# Shaping a helical minibinder against a fungal alanyl-tRNA synthetase

The target comes from the alanyl-tRNA synthetase of an Onygenales fungus and may represent a single domain of the enzyme. Its binding site lies mainly along a long helix, where exposed hydrophobic side chains sit among charged and polar ones.

Target sequence: MSKTGDIKDLVISRKVVSLKKARFREQFARIHKQVLEAQKSLQKQEIKAALDAINSHFEKPENKDSSHLIVRLPTSANAKAISESINHAKSKLKDKSIYVFAADAEQGRVAHGCYVSSSLSAQGASASNWSGVVSGIVGGKAGGKAPTSIGNGTEVDRVDEAIEAATKYLEQFQL

The starting binder has 72 residues and meets this site with two helices: PSPQVRRIARARPNTGRAARLFRALARQLAKVFRMLDAGDQSRGGRRRLAAAEARAYQLMRMILQSLRRAKQ

In silico complex, binder last:
Amino acid sequence: MSKTGDIKDLVISRKVVSLKKARFREQFARIHKQVLEAQKSLQKQEIKAALDAINSHFEKPENKDSSHLIVRLPTSANAKAISESINHAKSKLKDKSIYVFAADAEQGRVAHGCYVSSSLSAQGASASNWSGVVSGIVGGKAGGKAPTSIGNGTEVDRVDEAIEAATKYLEQFQL
Amino acid sequence: PSPQVRRIARARPNTGRAARLFRALARQLAKVFRMLDAGDQSRGGRRRLAAAEARAYQLMRMILQSLRRAKQ
């Protein structure tokens, strides 16, 4: 092979390598962006589903005057959906006491949180005690500033038991 | 009143699979880049590079398919 042919072959080879790398970097960045956008979109969908579930409950005439709601949300174990549900209750459903659960067997996690109305607080209810009952069953820790508490656990198969315990905690109060 | 608003029968689609596949894609592209830099022009080298590139494209398709499922 001539010296001129060898030089041309080297330049073409380096150009091909450079072009392939550039194309792969572009595709990688595009896919990364799509993954991030999908993660955000799914989180928003779950937050909306959580808030819709809570609001739909109290929009029913038979539930409108209920003082409380203890419910498993239609979401994955999404901590943001829990915190947004509690913020919603604190700002828009102040006269209600709410406990929400988000459990997912595939994730192996239970997110949960509560808000206690001023009426129940005046009778001695506390978000920390309420969540302590739940954490004693699903494991992990719960905490926060009154009138709210948020927790996480790992005993996904005991969520129904925790819901019953949370319901029983309220029986000591005038609802 | 019932404390249950709705029972979820199964886990919803999520982006965990797409994220895992994306990390696998990052590793595969690092491998492809090392092979490109090595410049092995032998028949075996070219064949291994082509296979590694094909794997990267396969991972890209799997990620995109996983993302389409998460939207449903």

All structures and binding outcomes here come from computation, not measurement. Each design applies one or two swaps to the current lead, the best binder so far.

## Along the binder's two helices

The first design pairs V5L with A11R, at helix 1 positions that make no lasting contact with the target. Its predicted binding parallels that of the starting binder. Neither new side chain engages the target, so the added length and charge appear to go unused.

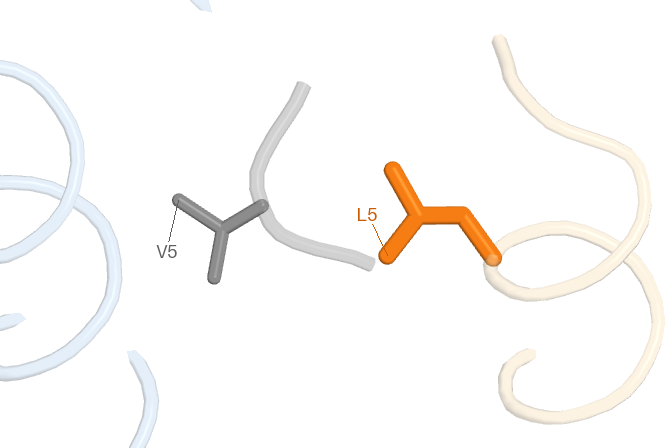
V5L, with the old binder laid onto the new pose, has the old side chain in gray and the new in orange; target residues, blue in these close-ups, are too distant to appear. These views use one predicted model apiece and draw its polar contacts as dashes; some don't hold up in repeat predictions, and the text doesn't count them.

Next come G16R and A26G in helix 1, where G16 has no stable partner and A26 rests against target F28. The predicted outcome is a large improvement. R16 forms salt bridges with target D104 and E106 and lies against E106 and Q107, while G26 only grazes F28. The pose shifts, bringing binder Q4 to target A49 and D52, and binder V5 to target P74. Arginine reaching an acidic patch is the likeliest explanation, although neither swap is tested alone. Both carry forward in the new lead.

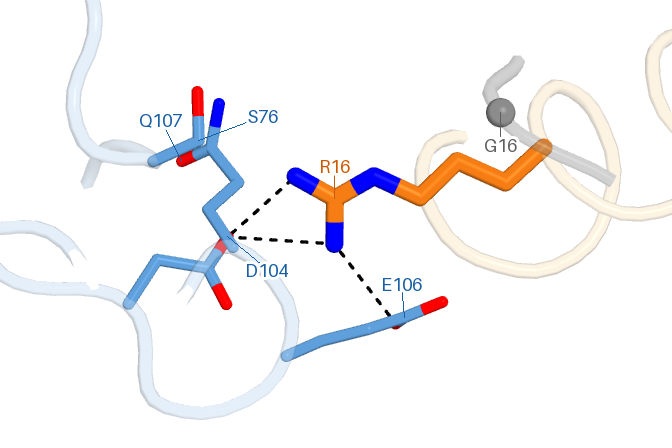
G16R is shown with target S76, D104, E106 and Q107.

A19P alters a helix 1 residue that skims target V35 and Q39, and Y57R replaces a helix 2 ring resting on target F24. Modelled in complex, this variant seems a far weaker binder. P19 meets Q39, but R57 hardly reaches F24, the pose moves, and binder Q4 and V5 lose their new contacts. Proline lacks the backbone NH that a helix needs and may distort helix 1, though the arginine could share the blame.

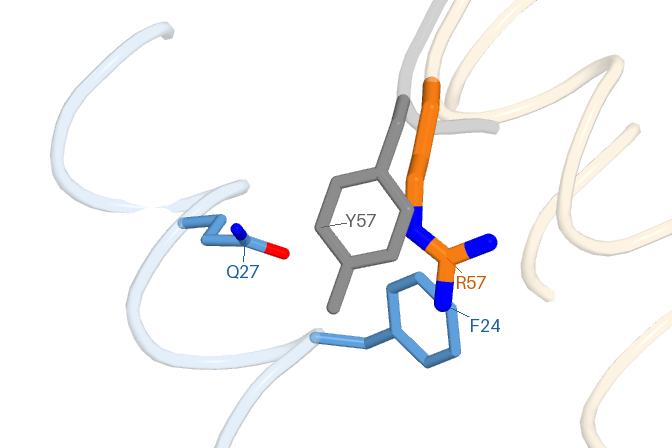
Y57R appears beside target F24 and Q27.

I8L and R12K are conservative swaps in helix 1. I8 lies against target Q45 and E46, while R12 touches target L42 and S76 and pairs with E46. This form is predicted to perform on a par with the current lead. L8 keeps the same neighbors, and K12 stays on L42 but pairs with target D104 instead. Trading one salt bridge for another may leave little net change.

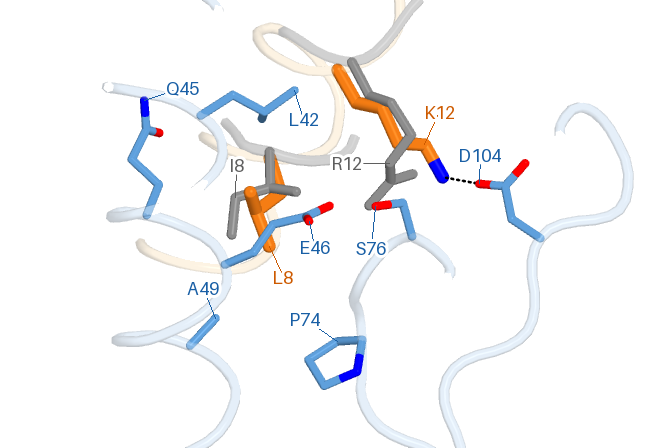
R12K and I8L are drawn among target L42, Q45, E46, A49, P74, S76 and D104.

## The face of the target's long helix

Y57H, on its own, changes the tyrosine that contacts target F24. The resulting binder is expected to be about as tight as the current lead. Histidine also settles against F24, suggesting that a smaller ring suffices.

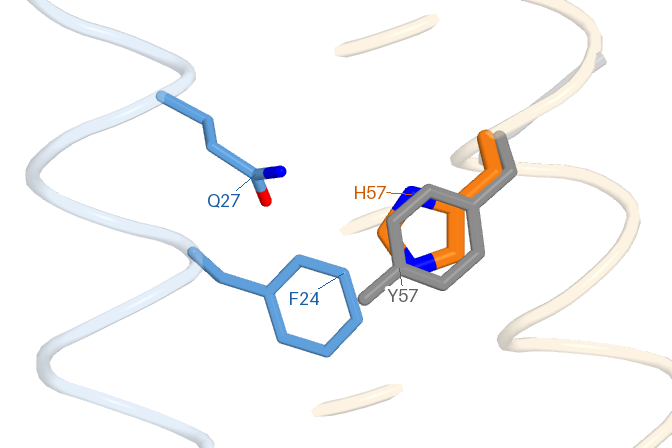
Y57H is shown near target F24 and Q27.

Y57H is then combined with T15V, at a threonine nestled against target A38, Q39 and L42. The variant's computed binding matches the current lead's. H57 again meets F24 and V15 keeps the threonine's partners, although binder F22 loses target V35. Valine resembles threonine in shape, so fit probably matters more here than the hydroxyl.

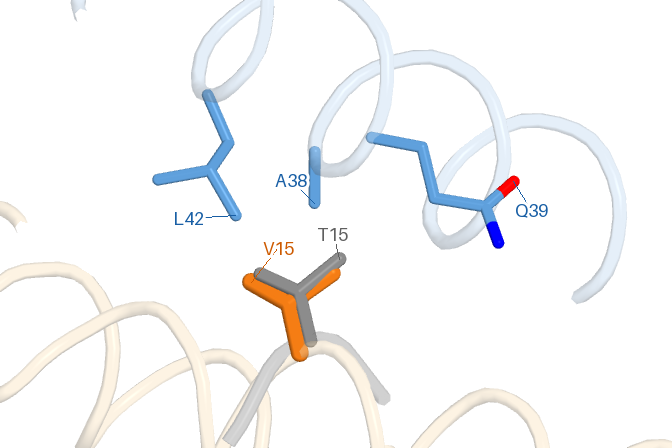
T15V sits beside target A38, Q39 and L42.

The following design makes F22M and G26S. F22 spans target F28, I31, H32 and V35, whereas G26 just brushes F28. The predicted result is essentially no change. M22 holds all but V35, and S26 leans on F28. Flexible methionine apparently covers much of the same nonpolar surface as the ring.

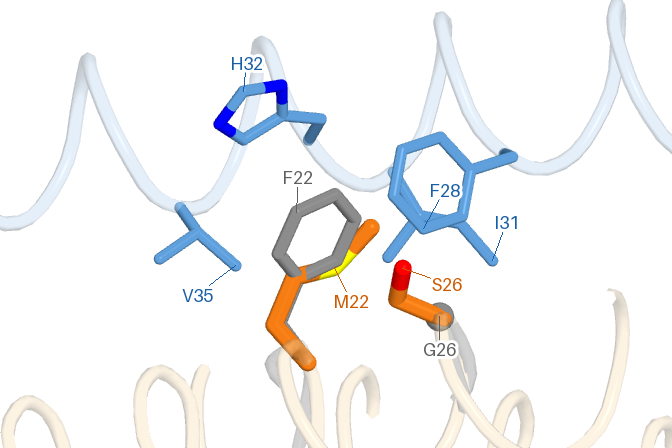
F22M and G26S are shown with target F28, I31, H32 and V35.

## Helix 1 contacts and the rim of helix 2

R12I replaces the arginine that touches target L42 and S76 and forms a salt bridge with E46. In the modelled complex, the variant appears to be a stronger binder. I12 gives up the salt bridge, keeps L42 and S76, and adds target T75. A compact nonpolar side chain plausibly fits between the target's helix and loop better than arginine or lysine, whose exposed salt bridges must compete with water. This design becomes the current lead.

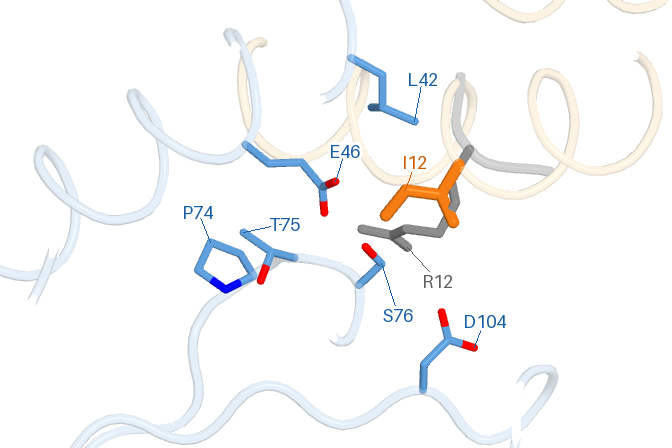
R12I is surrounded by target L42, E46, P74, T75, S76 and D104.

L25G removes a helix 1 side chain that rests on target F28. The glycine form is predicted to do about as well as the current lead. G25 scarcely touches F28, but binder M60 now reaches that ring, which may make up for the loss.

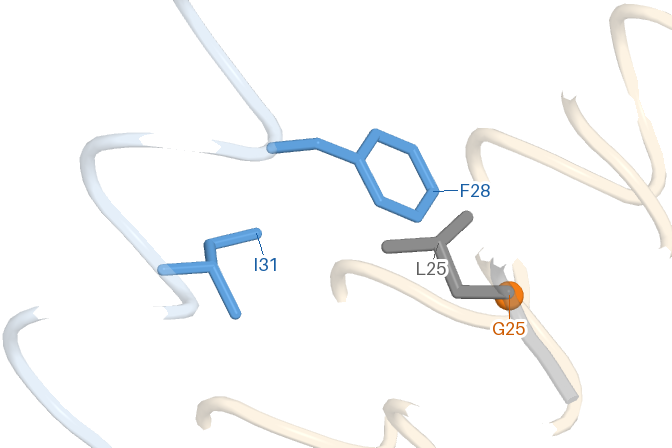
L25G is drawn with target F28 and I31.

L49T changes a helix 2 leucine that only skirts target K20. The computed binding is about as tight as before. T49 has no persistent contact, while binder E53 gains packing against K20. Position 49 seems too peripheral to matter much.

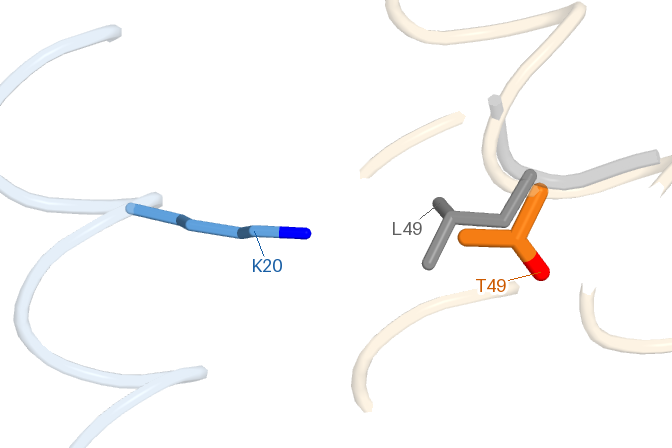
L49T is shown near target K20.

## Packing along the target's long helix

I8L returns, now with F33Y. I8 contacts target Q45 and E46, and F33 lies across target K21, F24 and R25. Predicted binding is level with the current lead's. L8 adds target T75, and binder L36 picks up K21. Y33 hydrogen-bonds to the K21 backbone but lets go of R25. A new hydrogen bond need not help, perhaps because it merely replaces one to water.

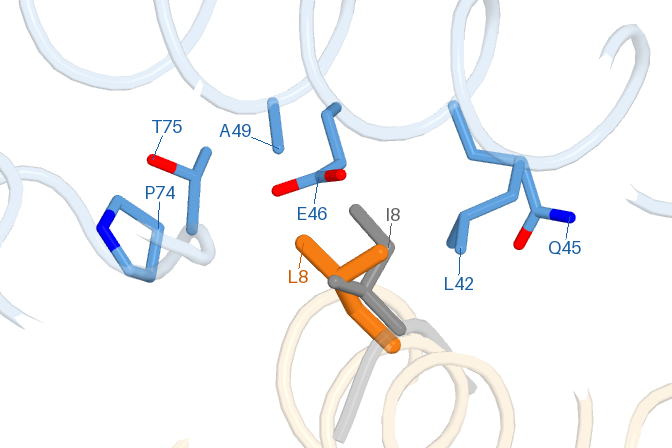
I8L appears among target L42, Q45, E46, A49, P74 and T75.

In L29I with Y57L, the outgoing leucine touches target F24 and F28, and the tyrosine touches F24. The expected effect on binding is negligible. I29 keeps both rings, while L57 leaves F24 and grazes target Q27. Binder A56 now meets F24 and binder L64 meets target I31, so neighboring residues may compensate.

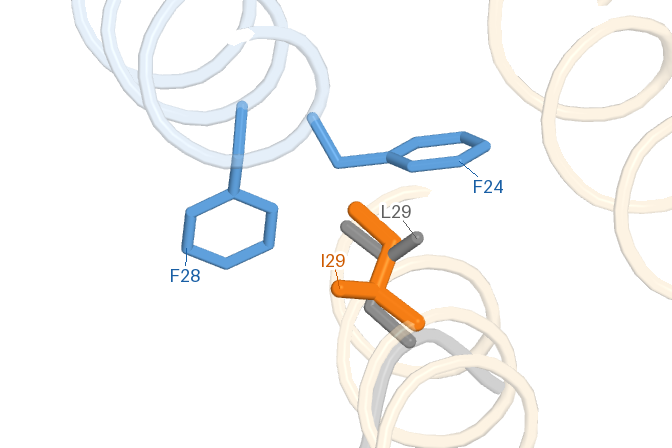
L29I is shown against target F24 and F28.

F33L and M60F take a ring from one helix and give one to the other. F33 contacts target K21, F24 and R25, and M60 contacts target F24, Q27 and I31. As modelled, the variant seems no different as a binder. L33 retains only K21, and F60 exchanges F24 for target F28. Binder L36 and L64 gain target K21 and I31, respectively, so the packing looks redistributed more than improved.

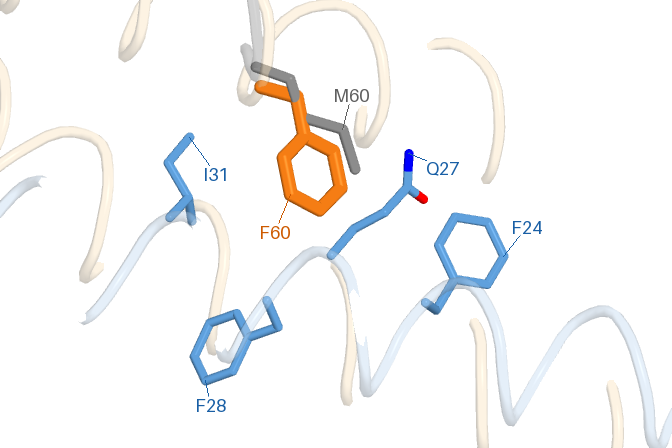
M60F is drawn with target F24, Q27, F28 and I31.

F22S replaces the ring lying on target F28, I31 and H32, while L64M changes a helix 2 residue at the fringe of target I31 and Q34. This form is predicted to keep pace with the current lead. S22 makes only glancing contacts, and M64 settles on Q34. The contacts do not readily explain why losing so large a side chain is tolerated.

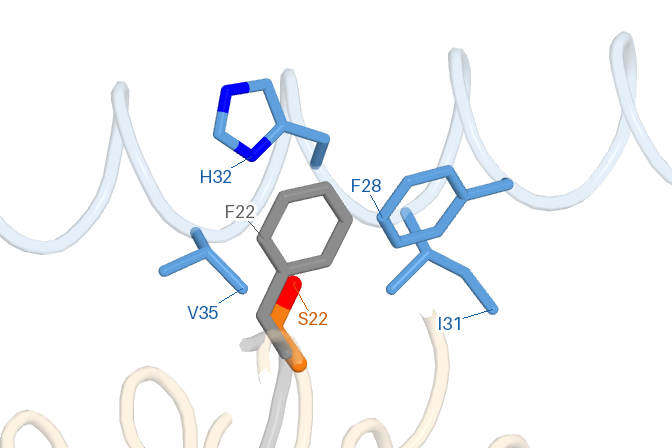
F22S is shown with target F28, I31, H32 and V35.

## The edges of the interface

V5D and I12R put charges where V5 touches target P74 and I12 touches target L42, T75 and S76. The resulting binder is predicted to be looser than the current lead. D5 all but leaves P74, and R12 regains target E46 at the expense of T75. A new hydrogen bond from binder Q4 to target K48 does not rescue it. The decline fits the earlier preference for isoleucine at position 12, though aspartate may contribute.

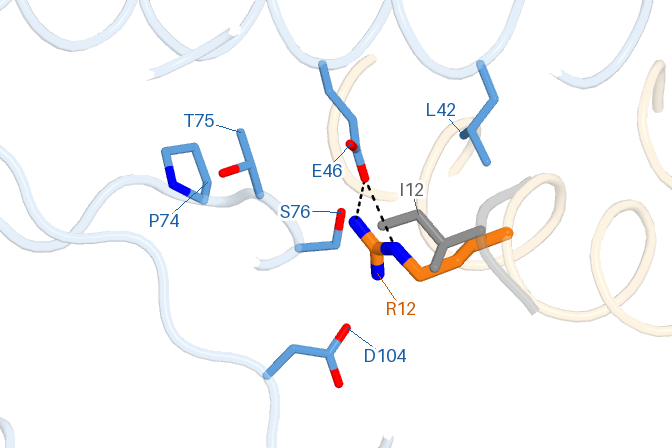
I12R appears with target L42, E46, P74, T75, S76 and D104.

L25W enlarges the leucine on target F28, and Q41K alters a binder loop residue that brushes target S13. Computed binding remains comparable to the current lead's. W25 spreads over target Q27, F28 and I31, K41 hydrogen-bonds to S13, and binder L64 reaches I31. However, binder E53 and M60 come away from target F24, so gains and losses may cancel.

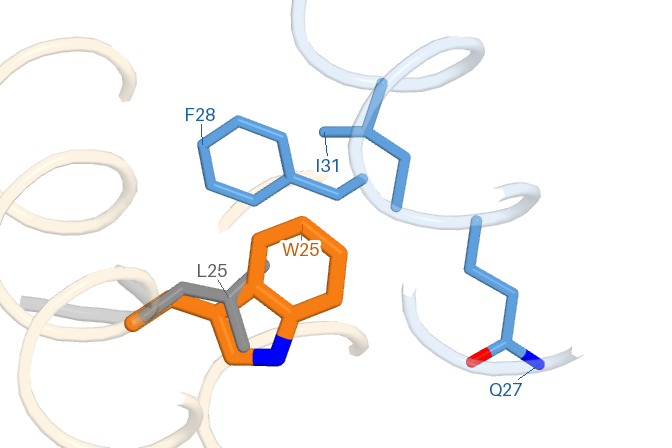
L25W is drawn beside target Q27, F28 and I31.

L49I revisits the leucine at the margin of target K20. The prediction is no appreciable change. Like threonine, isoleucine finds no regular partner here, consistent with a position that contributes little.

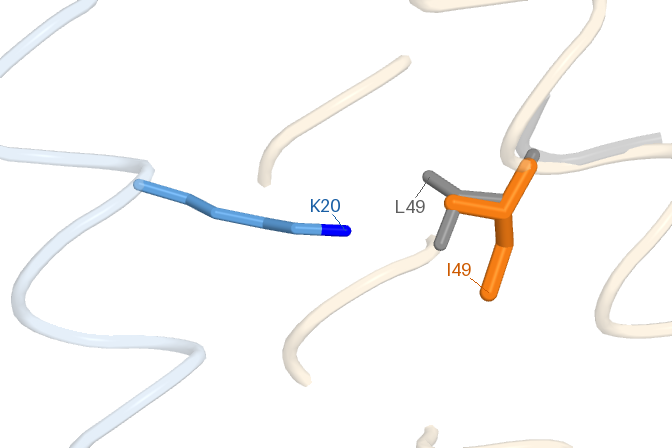
L49I is shown near target K20.

## What this target wants from a binder

The best design carries R12I, G16R and A26G. It has a confidently modelled interface and is predicted to bind far better than the starting binder.

Final sequence: PSPQVRRIARAIPNTRRAARLFRALGRQLAKVFRMLDAGDQSRGGRRRLAAAEARAYQLMRMILQSLRRAKQ

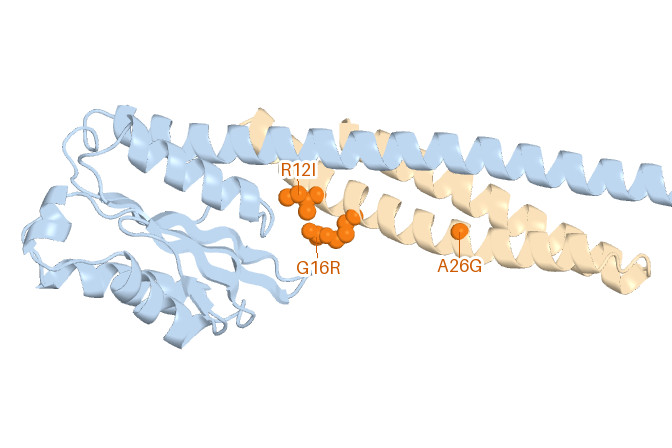
The final complex has the target in pale blue and the binder in pale orange, with side chains changed from the start as orange spheres.

The predictions favor a nonpolar side chain at binder position 12, with isoleucine fitting against target L42, T75 and S76. They also favor arginine at position 16, facing target D104, E106 and Q107, although its benefit is only seen together with A26G. Nearby, binder V5, I8 and T15 supply modest-sized packing groups, and Q4 hydrogen-bonds to target D52.

Binder positions 22, 25, 29, 32, 33, 57, 60, 63 and 67 form a largely hydrophobic face over target F24, F28, I31 and V35. Those tested accept a range of side chains with no predicted gain. Binder D37 and E53 pair with target K21 and K20 throughout the final model's edge, but are never varied.

The predictions argue against a positive charge at position 12. They also suggest caution with proline at 19, arginine at 57 and aspartate at 5, each seen only in a paired swap. Extra bulk or an added hydrogen bond does not in itself promise tighter predicted binding.